User: The target is a four helix bundle protein from Flavobacteriaceae, or possibly one domain of it.

Target sequence: MDYKKLDAWKHGFELVSLIYDETKSYPSEEIYGLVSQMRRSAVSIVSNIAEGSSRNSFKDYYRFIEIAYGSTVELETQVLISIRLGYLKSDSILEEITQLKKLLNGLKRYLKTKF

Starting minibinder, 94 residues: MSEEEKFERIEELEEEYREIIREIARTAGDDEDAKRLIEKMDSLMESAFQDYRSPTVREEIAELKEELSSKPSDPFAERMEEIVDGIEELIRES

Predicted structure:
Amino acid sequence: MDYKKLDAWKHGFELVSLIYDETKSYPSEEIYGLVSQMRRSAVSIVSNIAEGSSRNSFKDYYRFIEIAYGSTVELETQVLISIRLGYLKSDSILEEITQLKKLLNGLKRYLKTKF
Amino acid sequence: MSEEEKFERIEELEEEYREIIREIARTAGDDEDAKRLIEKMDSLMESAFQDYRSPTVREEIAELKEELSSKPSDPFAERMEEIVDGIEELIRES
């Protein structure tokens, strides 16, 4: 199956770029803190979507989408922290995260119909 | 129609589609055209659950309608087209 056609994967893939771009301007003290953590969370989302879509079991696929959703919530928290600390001024990343949560919830709902 | 009602409609269409698949499995066997059509229908349903408004869904609808219209005598083509039309109706109502 071609995970690159999944809207959740496409949206998550764009979100990775946004996170890398926005975290370039964070204070240097955050390089091994929020910057590293946020970039890891963002990559984990798309990696788990891609891996789940390659599984032969809908139950396994669902489990990987749950992990992707968890990483999305982790990233959301890190973005909220970033906004509170003044590292991010724009709500646009939160809008992207909200959309990604909707796509992942829809995908989870679809997969539940299969097992 | 609320968002929850739209997802309930998509779930209803998925159940109707699964009944068609069960009938095909009983009657068609190893028909490669049927397998390819099922793969495209599965893709449409997966995409629609994620976001029925997306360009992906619109593209998949267009491809399926073209393929289904080339099979006017297929006993399942009309029923599958009703599923596709149901998804398209959600787009028009949004």
């Amino acid at each position: 199956m071609d995970y690159k056609k999944l809207d959740a994967w496409k949206h998550g893939f764009e979100l990775v770029s946004l996170i890398y771009d926005e975290t370039k301007s964070y204070p240097s003290e955050e390089i091994y803190g929020l910057v590293s953590q946020m970039r890891r969370s963002a990559v984990s989302i798309v990696s788990n979507i891609a891996e789940g879509s390659s599984r032969n079991s809908f139950k396994d696929y669902y489990r990987f989408i749950e992990i992707a959703y968890g990483s999305t919530v982790e990233l959301e928290t890190q973005v909220l922290i970033s906004i509170r600390l003044g590292y991010l001024k724009s709500d646009s990343i939160l809008e992207e995260i909200t959309q990604l949560k909707k796509l992942l919830n829809g995908l989870k709902r679809y997969l539940k119909t299969k097992f | 129609m609320s968002e929850e009602e739209k997802f309930e409609r998509i779930e209803e269409l998925e159940e109707e589609y699964r009944e068609i698949i069960r009938e095909i499995a009983r009657t068609a066997g190893d028909d490669e055209d049927a397998k390819r059509l099922i793969e495209k229908m599965d893709s449409l349903m997966e995409s629609a659950f994620q976001d029925y408004r997306s360009p992906t869904v619109r593209e998949e609808i267009a491809e399926l309608k073209e393929e289904l219209s080339s099979k006017p005598s297929d006993p399942f083509a009309e029923r599958m087209e009703e599923i596709v039309d149901g998804i398209e109706e959600l787009i028009r109502e949004s």

Where does the binder sit?

Expert: It spans the target's N-terminal region, around L6 to K10, and its C-terminal helix, around L107 to K114. Glutamates on binder helix 1 pair with target R109 and K114, while E46, F49 and Q50 on helix 2 pack against the site. Binder S54 and T56 hydrogen-bond to target D7. All structures and outcomes here are computed rather than measured, with binding changes reflecting how a structure prediction model rates each interface.

User: What does R18L do in binder helix 1?

Expert: It underperforms badly in silico. R18 only grazes target T113 and K114, whereas L18 brushes E76 and K101, suggesting a shifted pose. Binder Q50 also loses its hydrogen bond to the target's D7 backbone.

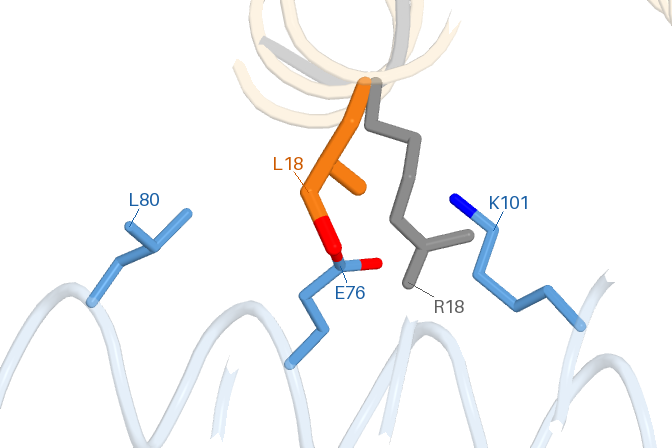
R18L near target E76, L80 and K101, with the old binder laid onto the new pose, the old side chain gray, the new orange and target residues blue. The close-ups each come from a single predicted structure, whose polar contacts are dashed; the text counts only contacts that most of the models share.

User: And Q50E, in helix 2?

Expert: This design falls far below the parent sequence in silico. Q50 hydrogen-bonds to the backbone of target D7 and A8 and packs against L107. Glutamate keeps those bonds but packs against L6 and D7 instead, and its negative charge probably repels D7.

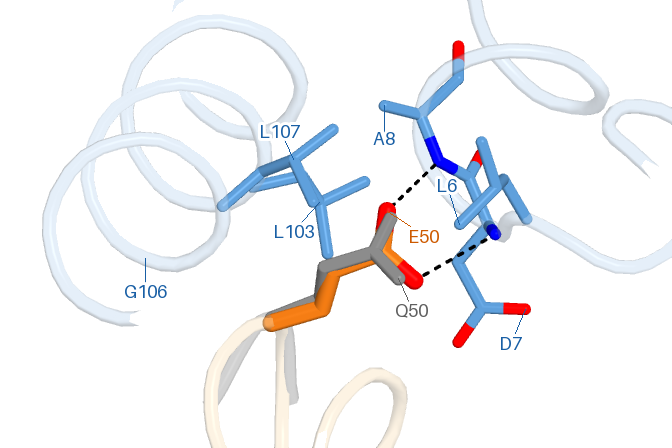
Q50E with target L6, D7, A8 and L107.

User: What about E46Y?

Expert: It underperforms by a wide margin in silico. E46 lies against target L6, L107 and Y110 and hydrogen-bonds to Y61. Tyrosine yields no reliable pose, perhaps because its rigid ring fits poorly among them.

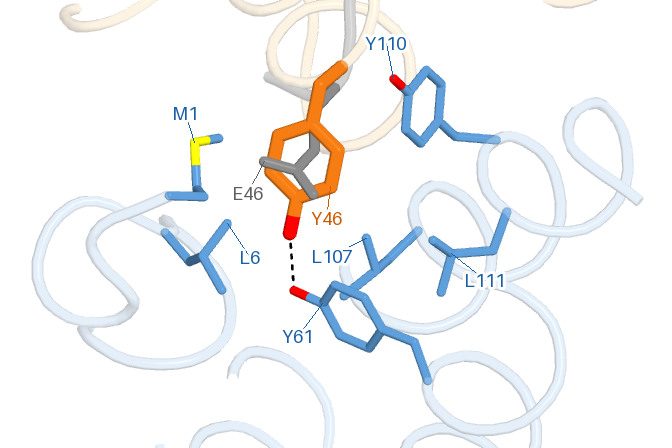
E46Y among target L6, Y61, L107 and Y110.

User: How does D42P fare, also in helix 2?

Expert: Far worse than the parent sequence in silico. D42 has only glancing contact with target Y110 and K114, yet with proline the model cannot place the binder confidently. Proline tends to disrupt helices, which may contribute.

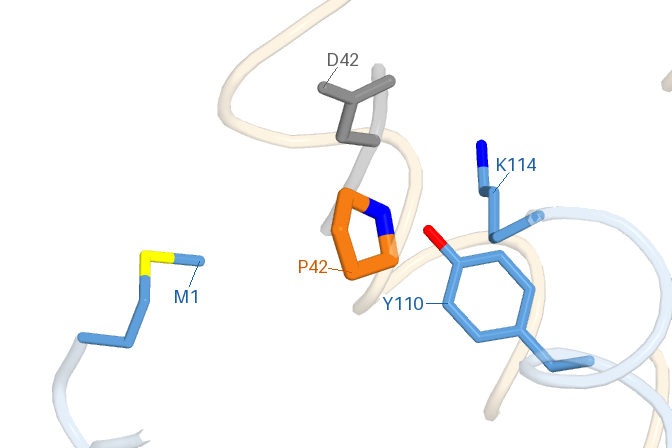
D42P laid onto the earlier design's pose, near target M1, Y110 and K114.

User: And D42W?

Expert: It underperforms heavily in silico, again without a dependable pose. Aspartate's faint contacts explain little, though both replacements remove a negative charge near target K114.

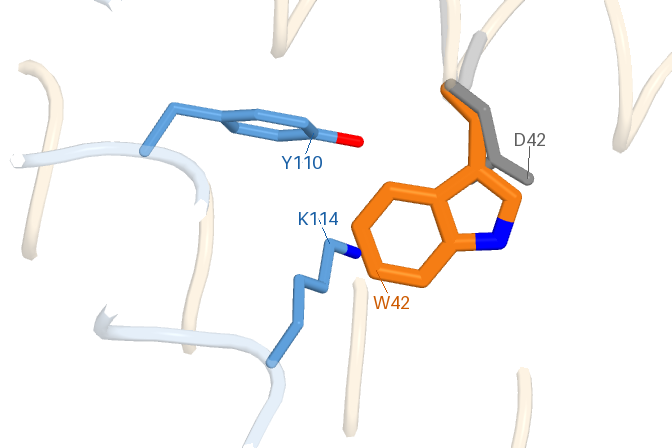
D42W laid onto the earlier design's pose, near target Y110 and K114.

User: What happens with F49W?

Expert: The design drops sharply in silico. F49 rests against target R109, Y110 and T113. Tryptophan loses the T113 contact, and binder E4 and E11 lose their salt bridges to R109, so the larger ring may disturb that arginine's position.

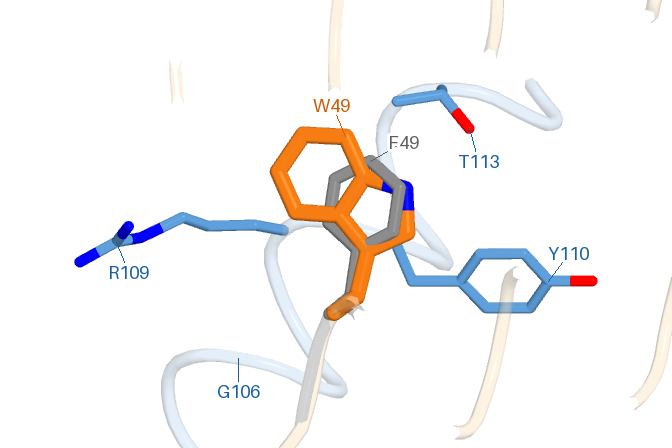
F49W against target R109, Y110 and T113.

User: What about S54A, in the loop after helix 2?

Expert: It substantially underperforms in silico. Serine hydrogen-bonds to target D7, which alanine, lacking a hydroxyl, only skims. Binder R18 gains packing against target T113, apparently too little to compensate.

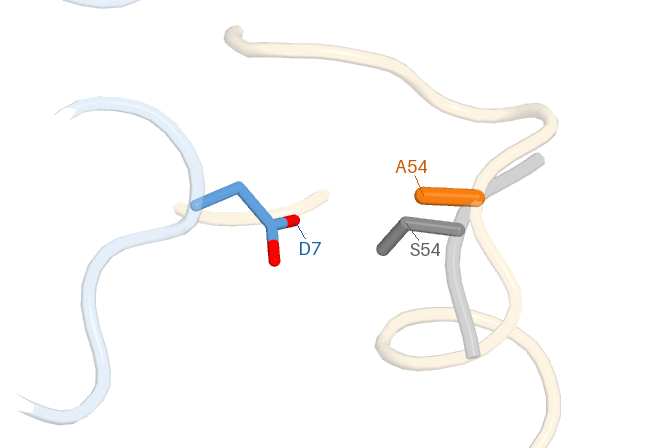
S54A beside target D7.

User: How does E46M do?

Expert: It outperforms the parent sequence in silico and is carried forward. Methionine gives up the hydrogen bond to target Y61, keeps the packing against L6, L107 and Y110, and adds M1. A flexible, nonpolar chain seems to suit this hydrophobic patch better than a charge or a rigid ring.

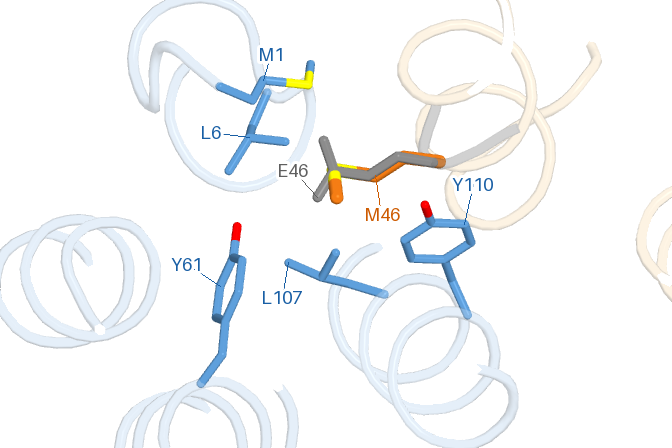
E46M among target M1, L6, Y61, L107 and Y110.

User: What does T56E do in helix 3?

Expert: In silico, it badly underperforms the parent sequence, which now carries E46M. Threonine hydrogen-bonds to target D7 and K10. Glutamate forms a salt bridge with K10 but loses the bond to D7, a likely cost of replacing a hydroxyl with an acid.

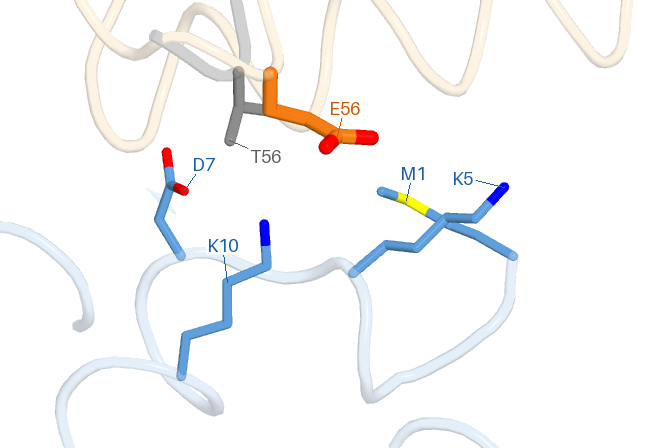
T56E beside target D7 and K10.

User: And E11L, in helix 1?

Expert: This one underperforms in silico. The salt bridge from E11 to target R109 gives way to a passing contact with T113, and binder E4 loses its bridge too. The glutamates may hold that arginine together.

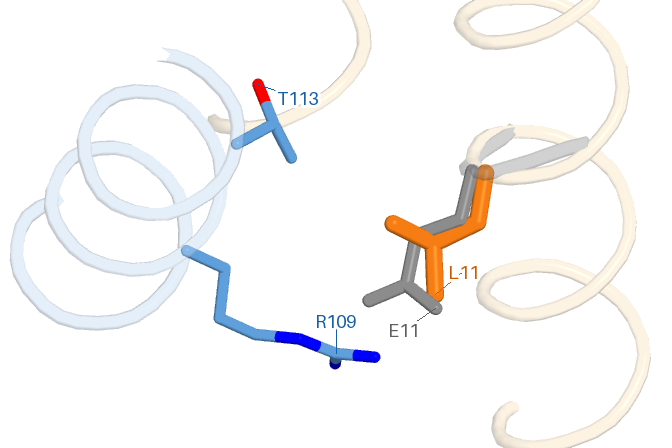
E11L near target R109 and T113.

User: What about S47N, in helix 2?

Expert: The design outperforms in silico and becomes the parent sequence. Serine makes no consistent target contact, while asparagine's longer amide hydrogen-bonds to the backbone of target K5 and D7, plausibly anchoring that segment. Binder M46 also trades target L107 for Y61, and binder Q50 picks up L103.

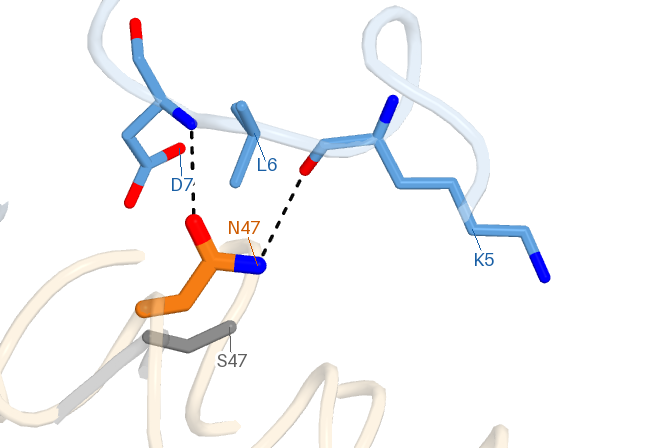
S47N alongside target K5, L6 and D7.

User: How does D42H fare?

Expert: Measured against the E46M/S47N parent sequence, it underperforms severely in silico. D42 has no persistent target contact here, and histidine merely brushes target Y110. The contacts do not explain the loss.

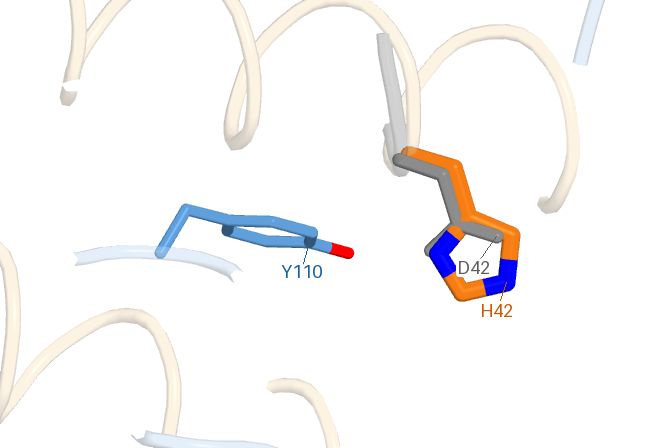
D42H near target Y110.

User: And Q50M?

Expert: It performs about the same in silico, and Q50 stays. Methionine loses the hydrogen bond to the target's A8 backbone but packs against L6 and A8 as well as L103 and L107. Binder E4 loses its bridge to target R109. Extra packing may offset the lost polar contacts.

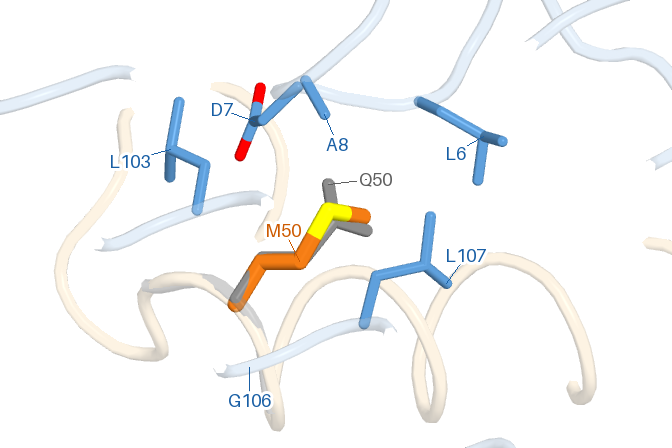
Q50M among target L6, A8, L103 and L107.

User: What does E14A do in helix 1?

Expert: It underperforms the parent sequence in silico. Glutamate forms a salt bridge with target K114, while alanine makes no lasting contact, so the missing charge pair is the likely cause.

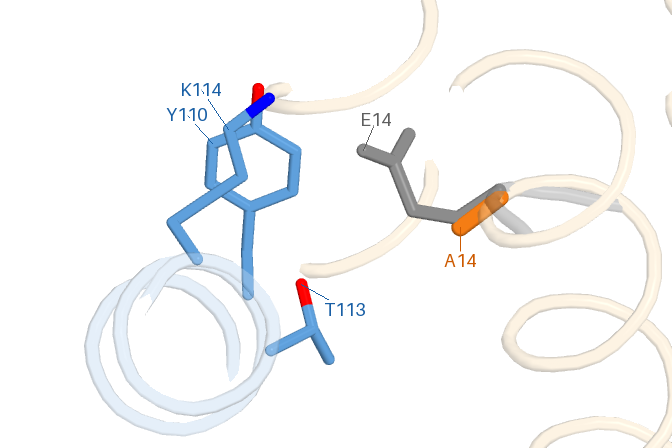
E14A near target Y110, T113 and K114.

User: What about R58K, in helix 3?

Expert: The design roughly matches the parent sequence in silico and is not kept. Neither side chain consistently touches the target, and the positive charge is preserved.

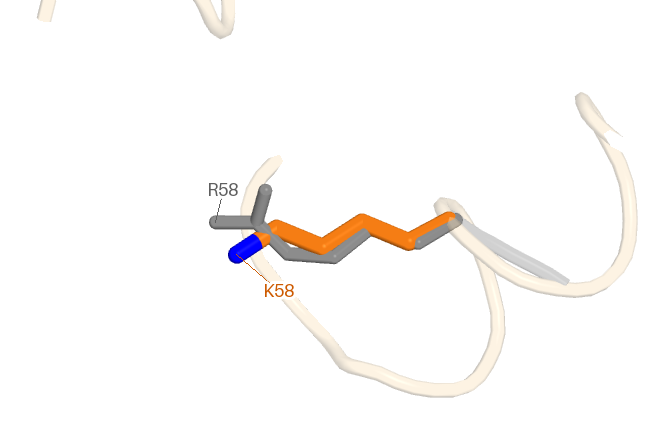
R58K, with no target residue close enough to be drawn.

User: How does F49Q do?

Expert: It underperforms by a long way in silico. Glutamine keeps contact with target Y110 and gains a backbone hydrogen bond with R109, but loses the ring's packing against R109 and T113. As with tryptophan, binder E4 and E11 lose their salt bridges, suggesting that phenylalanine's particular shape helps position the arginine.

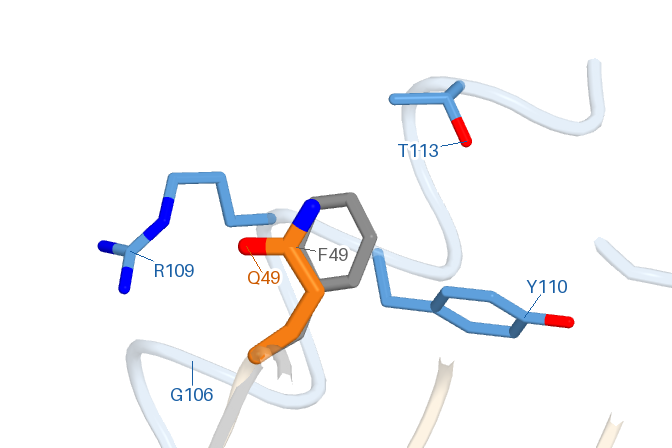
F49Q near target R109, Y110 and T113.

User: And E14R?

Expert: It falls far short in silico. Arginine packs against target Y110 in place of the salt bridge to K114. Binder E4 and E11 lose their bridges to target R109, and binder R18 loses a hydrogen bond to the target's T113 backbone. Reversing the charge beside this basic surface probably explains why it costs more than alanine.

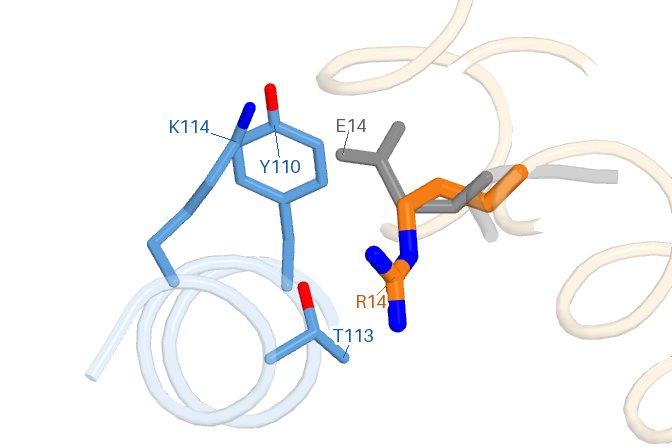
E14R near target Y110, T113 and K114.

User: Which design is best overall?

Expert: E46M/S47N, which far outperforms the starting design in silico and has a confidently predicted interface.

Final sequence: MSEEEKFERIEELEEEYREIIREIARTAGDDEDAKRLIEKMDSLMMNAFQDYRSPTVREEIAELKEELSSKPSDPFAERMEEIVDGIEELIRES

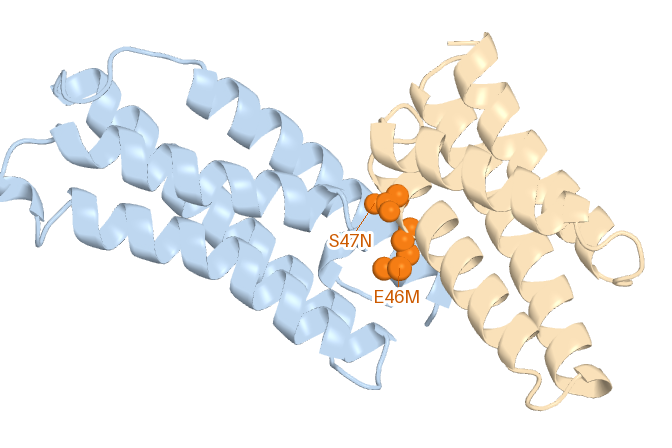
The final complex, with the target pale blue, the binder pale orange and the side chains that differ from the start as orange spheres.

User: What does this target want from a binder?

Expert: The predictions favor a hydrophobic center flanked by matched polar groups. At binder position 46, that means flexible methionine against target M1, L6, Y61 and Y110. At 49, it means phenylalanine against target R109, Y110 and T113. Position 50 accepts neutral glutamine or methionine beside target L103 and L107.

Toward the target's N-terminus, they favor asparagine at binder position 47 to bond with the backbone, and small hydroxyl side chains at 54 and 56 to engage target D7. Along binder helix 1, they favor glutamates at 11 and 14 facing target R109 and K114, with binder E4 also pairing with R109.

They disfavor acids at 50 or 56, tyrosine at 46, tryptophan or glutamine at 49, and especially a positive charge at 14. Binder R18 and D42 are also best retained, since every replacement tried brings a large predicted loss despite their sparse contacts.